Q: The target is a Clostridium protein containing a polymerase nucleotidyl transferase domain, and the binder is an antibody Fv.

Target sequence, possibly a single domain: MKLIKDSGIDIDMLYDVIALCTFGSYNESCWDKERSDIDVMVLSNTELEWTREMEIEDYLTHHLSVYFNHENIHITFINDFVYPFGEIMISSPNKIILQEERYLDYILGYSSFKRDREYLEIMRDYHLKEGGF

Starting antibody: VH: QVQLVQSGAEVKKPGASVKVSCKGSGYDFTESLMHWVRQAPGQRLEWIGEIWVGLDLAKYNQKFKGRVTLTVDISASTAYMELSSLRSEDTAVYYCARKEPGGPIDIWGQGTLVTVSS VL: DVVMTQSPLSLPVTPGEPASISCRSSQSLLHSNGDKRLNWYLQKPGQSPQLLIYGASNRASGVPDRFSGSGSGTDFTLKISRVEAEDVGVYYCMQGRYYPHTFGQGTKVEIK

Where is the site?

A: It is a largely helical surface bordered by strand and loop residues, mixing acidic side chains, histidines and hydrophobic groups. All structures and binding outcomes here are computed, not measured. Numbering is sequential along each chain, and every mutant is made from and compared with the incumbent, the best design so far.

Q: What happens with isoleucine in place of heavy Lys99?

A: Predicted binding is greatly reduced. The lysine forms a salt bridge with target Asp58, which isoleucine cannot do, and the mutant has no reliable placement on the target. That suggests the charge pair matters.

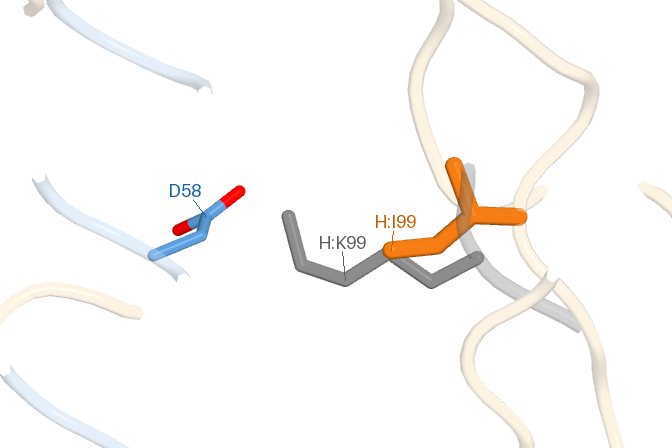
Isoleucine (orange) in place of heavy Lys99 (gray), overlaid on the incumbent's pose beside target Asp58 (blue). In every panel, a dashed line is a polar contact in that particular model; some don't hold up in repeat predictions, and the text doesn't count them.

Q: And asparagine in place of heavy Trp52, with histidine in place of light Tyr99?

A: This is expected to be a far weaker binder. The tryptophan lies against target Met13, Asp58, Tyr59 and His62, while the tyrosine meets target Glu71 and Asn72. The mutant's pose is uncertain. Lost aromatic packing is a plausible cause, but neither mutation is isolated.

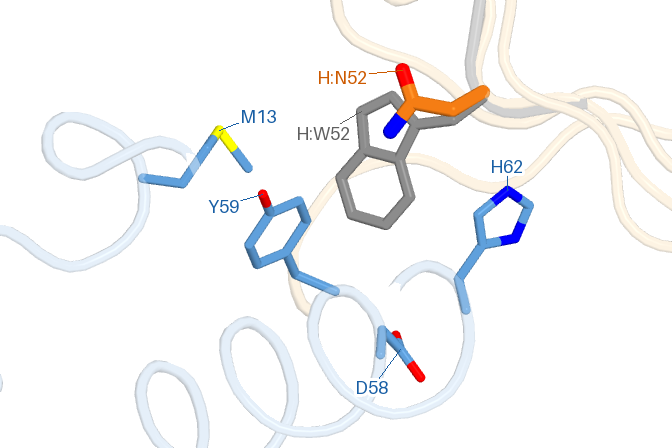
Asparagine in place of heavy Trp52, overlaid on the incumbent's pose with target Met13, Asp58, Tyr59 and His62.

Q: What about threonine in place of light Asp35?

A: It is computed to be unfavorable. Contact shifts from target Met54 to Trp50, and heavy Leu57 loses its backbone hydrogen bond to target His62, so the cost may lie partly elsewhere in the interface.

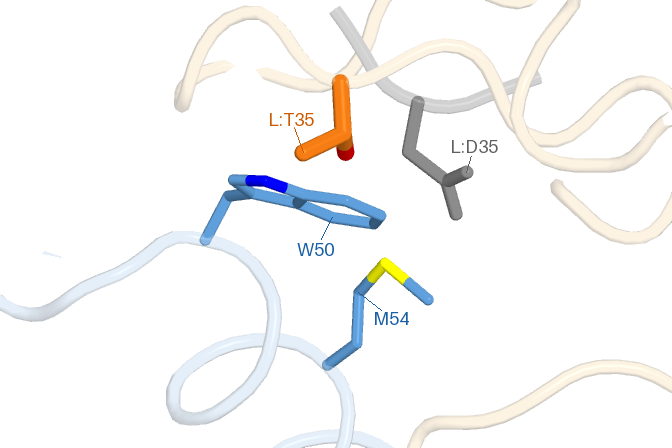
Threonine in place of light Asp35, with target Trp50 and Met54.

Q: Glutamate in place of heavy Leu57?

A: Predicted binding is greatly improved, and this mutant becomes the incumbent. Glutamate keeps the backbone hydrogen bond to target His62 and the packing against His62, His63 and Val66. It adds a hydrogen bond to target His63, so its advantage probably comes from a polar tip on a stem that still packs.

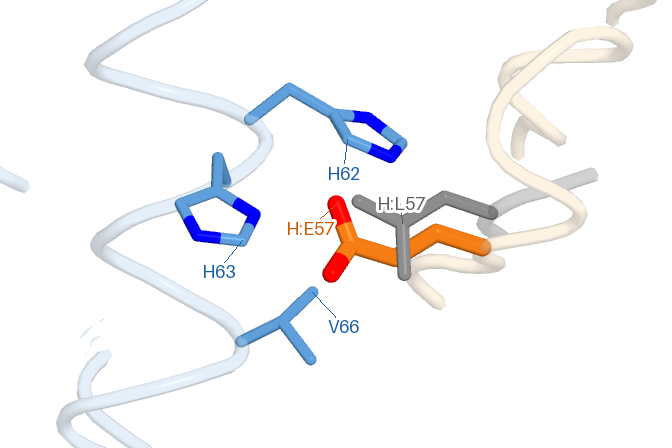
Glutamate in place of heavy Leu57, with target His62, His63 and Val66.

Q: How does tyrosine in place of heavy Gly102 fare?

A: It is predicted to be strongly deleterious. This CDR-H3 glycine hydrogen-bonds through its backbone to target Asp58, and no dependable pose emerges with tyrosine. A bulky ring may prevent that close approach.

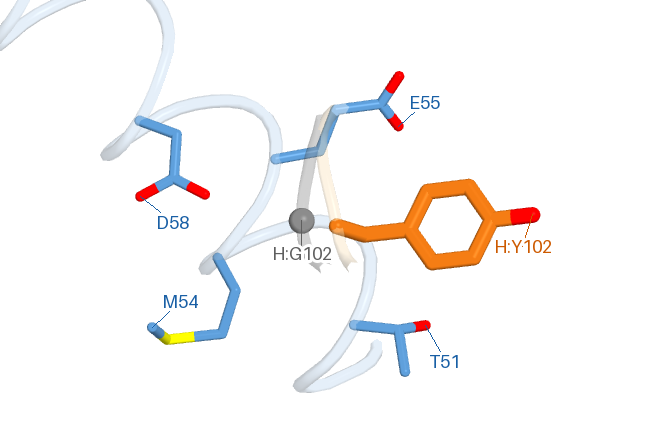
Tyrosine in place of heavy Gly102, with target Thr51, Met54, Glu55 and Asp58.

Q: Lysine in place of heavy Gly54, together with histidine in place of heavy Leu55?

A: This mutant is expected to be a stronger binder, and both mutations join the incumbent. Leucine touched only target Tyr59; histidine also reaches target Met13 and Asp10, hydrogen-bonding to the latter. Lysine grazes those same additions, where glycine had no steady contact. Elsewhere, heavy Lys65 gains a hydrogen bond to target Asn69, and light Tyr99 loses its backbone bond to target Asn72. Broader CDR-H2 coverage may explain the gain, but credit belongs to the pair.

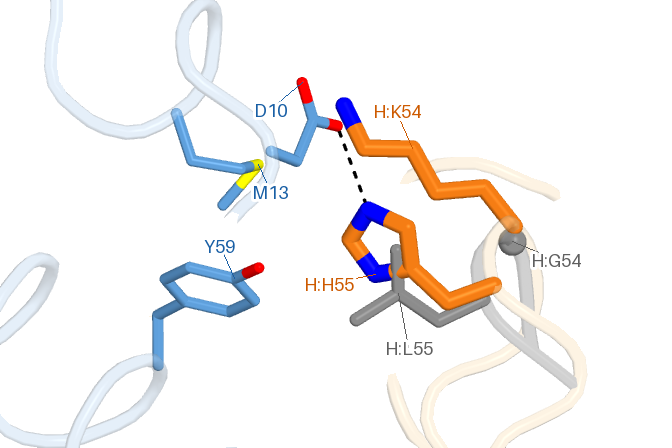
Histidine in place of heavy Leu55 and lysine in place of heavy Gly54, with target Asp10, Met13 and Tyr59.

Q: What of alanine in place of light Arg37, plus lysine in place of light Tyr99?

A: Together they are computed to be highly unfavorable. Alanine gives up arginine's salt bridge to target Asp58, along with its packing and hydrogen bond at target Met54. The tyrosine rested on target Thr61, His62 and Glu71, whereas lysine only skims that area. Either loss could be responsible.

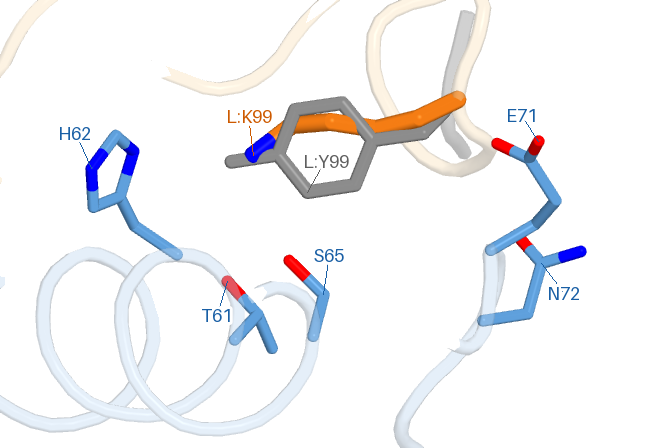
Lysine in place of light Tyr99, with target Thr61, His62, Glu71 and Asn72.

Q: Methionine in place of heavy Gly102?

A: Predicted binding is reduced. Methionine reaches target Thr51 and Glu55, but the backbone bond to target Asp58 disappears, as does light Arg37's hydrogen bond to target Met54. The added packing apparently fails to compensate.

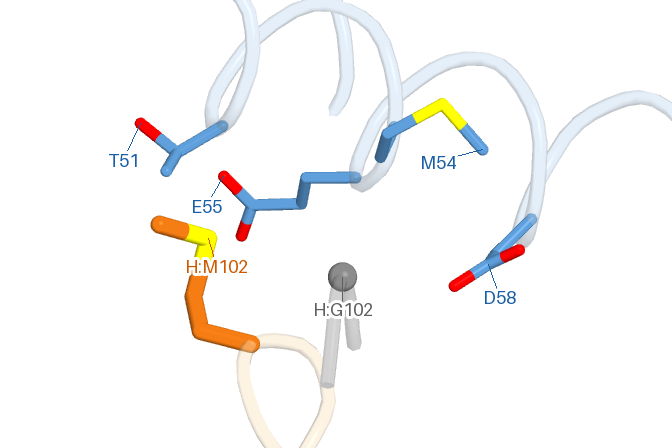
Methionine in place of heavy Gly102, with target Thr51, Met54, Glu55 and Asp58.

Q: And alanine in place of heavy Lys99, with tryptophan in place of light Ser32?

A: A much weaker binder is expected. The serine had no steady contact, alanine cannot form the salt bridge to target Asp58, and the complex is not reliably modelled. This resembles the isoleucine result, although tryptophan may contribute.

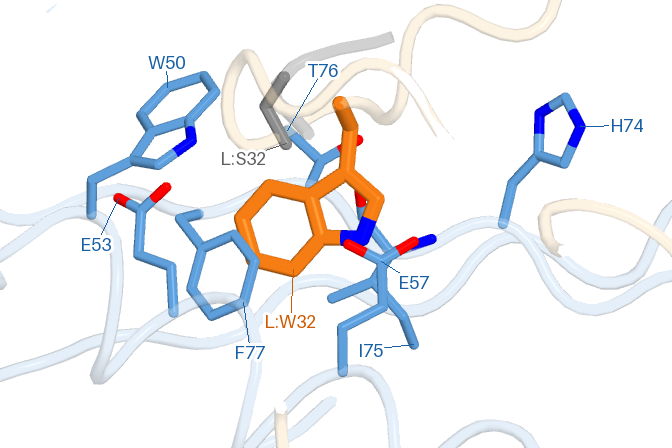
Tryptophan in place of light Ser32, overlaid on the incumbent's pose near target Trp50, Glu53, Glu57 and His74.

Q: Arginine in place of light Asn33?

A: The mutation is predicted to be neutral, so the incumbent stays. Asparagine only brushes target Glu53. Arginine forms salt bridges with target Glu47 and Glu53, hydrogen-bonds to the Leu48 backbone and lies against Trp50. These contacts do not explain the lack of gain.

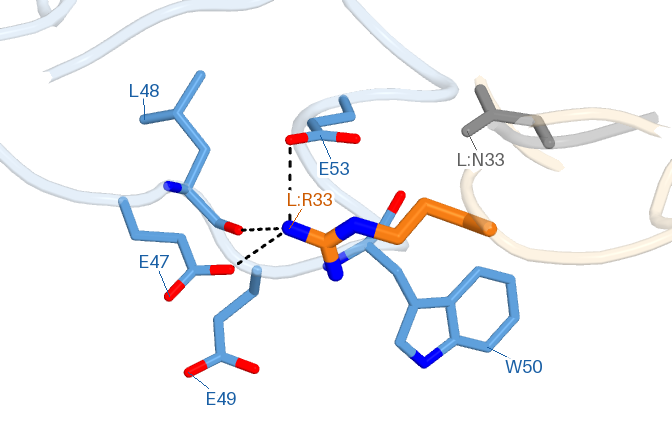
Arginine in place of light Asn33, with the incumbent overlaid on the new pose near target Glu47, Leu48, Trp50 and Glu53.

Q: How about glutamate in place of heavy Trp52 and histidine in place of light Pro100?

A: The pair is predicted to be severely deleterious. No trustworthy pose remains. Glutamate lacks the broad ring that covered target Met13, Tyr59 and His62, and might repel target Asp58. The proline hardly meets target Glu71, but replacing it could reshape CDR-L3.

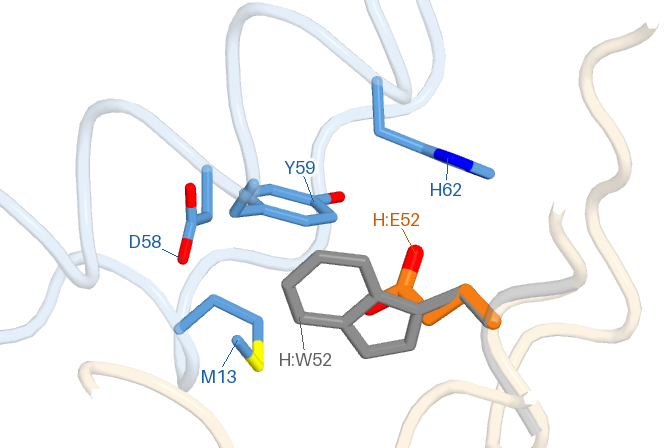
Glutamate in place of heavy Trp52, overlaid on the incumbent's pose with target Met13, Asp58, Tyr59 and His62.

Q: Leucine in place of heavy Glu57?

A: Predicted binding is sharply reduced. Leucine cannot supply glutamate's hydrogen bond to target His63, and the pose becomes uncertain. This reversal supports the value of glutamate even with the neighboring mutations present.

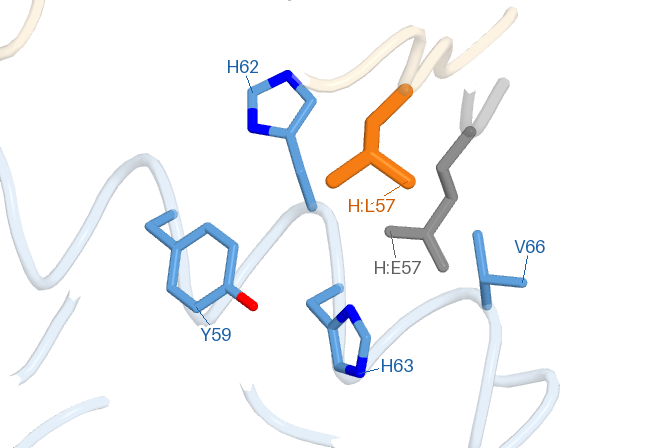
Leucine in place of heavy Glu57, with target Tyr59, His62, His63 and Val66.

Q: What does proline in place of light Tyr98 do?

A: Predicted binding is essentially unchanged, and proline is not kept. Either residue merely grazes target Asn72. Neighboring light Arg97 gains contacts with target Thr61 and Ile73, without evident benefit.

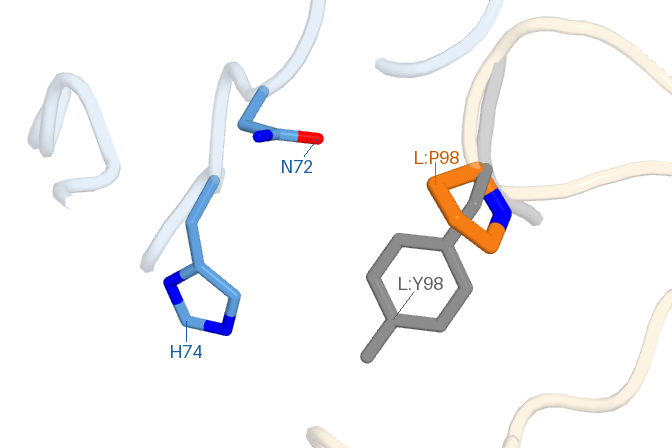
Proline in place of light Tyr98, with target Asn72 and His74.

Q: Serine in place of heavy Ala58?

A: It is computed to be neutral and is not carried forward. Both small residues make only glancing contact with target His62 and Val66. Heavy Lys65 loses its hydrogen bond to target Asn69, suggesting that bond contributes little.

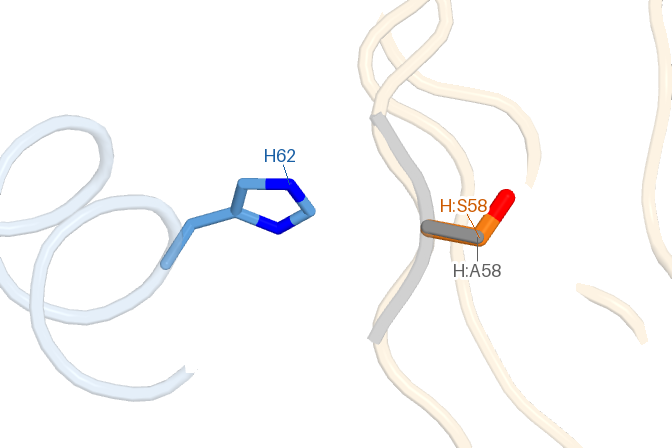
Serine in place of heavy Ala58, with target His62.

Q: And serine in place of light Arg37, with glutamate in place of light Tyr99?

A: This is expected to be a weaker binder. Serine loses arginine's hold on target Met54 and Asp58, while glutamate keeps contact with target Glu71 but not Thr61 or His62. These positions again change together, so their shares cannot be separated.

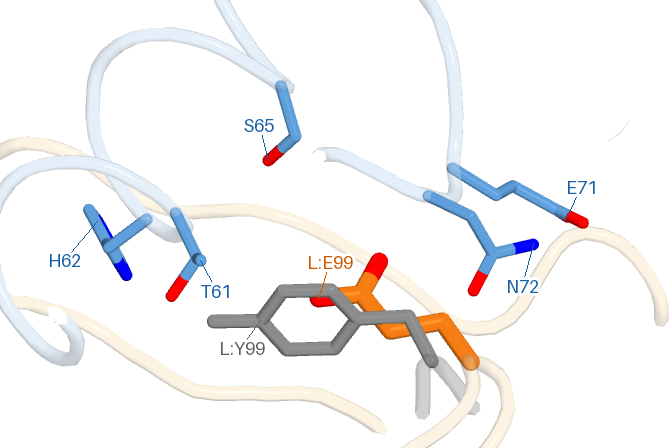
Glutamate in place of light Tyr99, with target Thr61, His62, Glu71 and Asn72.

Q: Glycine in place of heavy Glu57, plus tyrosine in place of light Lys36?

A: The combination is computed to be very unfavorable. Glycine retains the backbone bond to target His62 but loses the packing and the hydrogen bond to target His63. Neither residue at light position 36 steadily touches the target, which makes glycine the likelier cause without proving it.

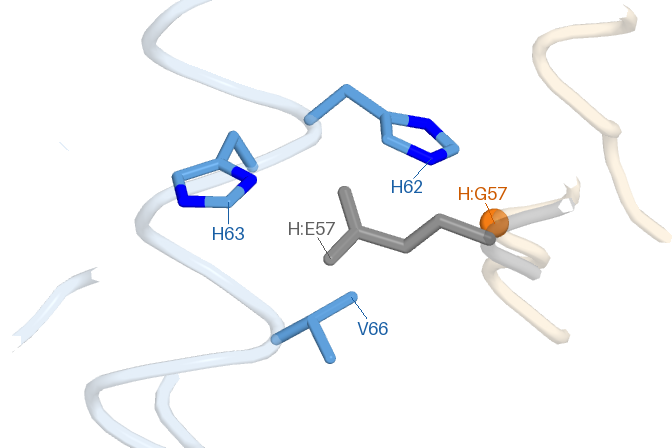
Glycine in place of heavy Glu57, with target His62, His63 and Val66.

Q: Tyrosine in place of light Asn33?

A: It is predicted to be neutral, leaving the incumbent as it is. The ring settles against target Trp50 and Glu53, where asparagine had little contact. As with arginine, touching more of this patch brings no evident advantage.

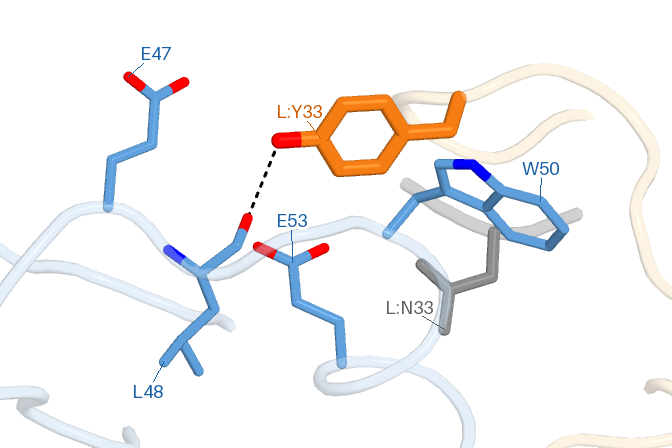
Tyrosine in place of light Asn33, with the incumbent overlaid on the new pose near target Glu47, Leu48, Trp50 and Glu53.

Q: Which design is best overall?

A: The incumbent, with lysine in place of heavy Gly54, histidine in place of heavy Leu55 and glutamate in place of heavy Leu57. Its interface is confidently modelled, and it is expected to be a far stronger binder than the starting antibody.

Final sequence: VH: QVQLVQSGAEVKKPGASVKVSCKGSGYDFTESLMHWVRQAPGQRLEWIGEIWVKHDEAKYNQKFKGRVTLTVDISASTAYMELSSLRSEDTAVYYCARKEPGGPIDIWGQGTLVTVSS VL: DVVMTQSPLSLPVTPGEPASISCRSSQSLLHSNGDKRLNWYLQKPGQSPQLLIYGASNRASGVPDRFSGSGSGTDFTLKISRVEAEDVGVYYCMQGRYYPHTFGQGTKVEIK

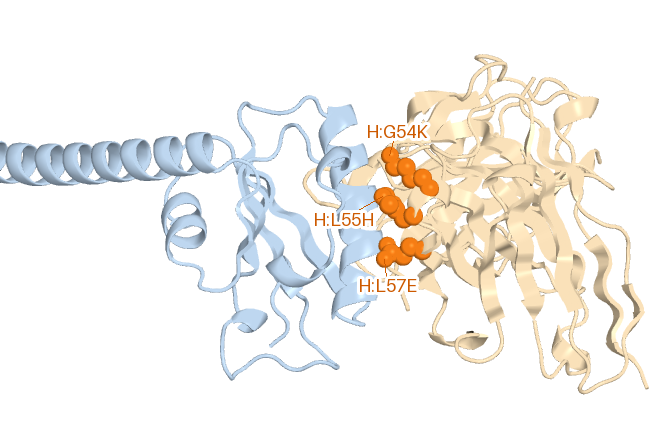
The final complex, with the target pale blue, the antibody pale orange and the side chains that differ from the start as orange spheres.

Q: What does this target want from a binder?

A: The predictions favor surrounding target Asp58 with positive side chains at heavy 99 and light 37, plus the backbone of a glycine at heavy 102. In CDR-H2, they favor tryptophan's broad ring at heavy 52 and especially glutamate at heavy 57, which both packs and hydrogen-bonds at target His63. Heavy Lys54 and His55 are favored as a pair near target Asp10 and Met13, and light Tyr99 supplies aromatic packing beside target His62. The evidence for heavy 52, light 37 and light 99 comes only from paired mutations.

The predictions argue against removing those positive charges or aromatic rings, adding bulk at heavy 102, or putting threonine at light 35. Extra contacts from light 33 leave predicted binding about the same, so the priority is matching the charge and shape of the target helix around Asp58, His62 and His63.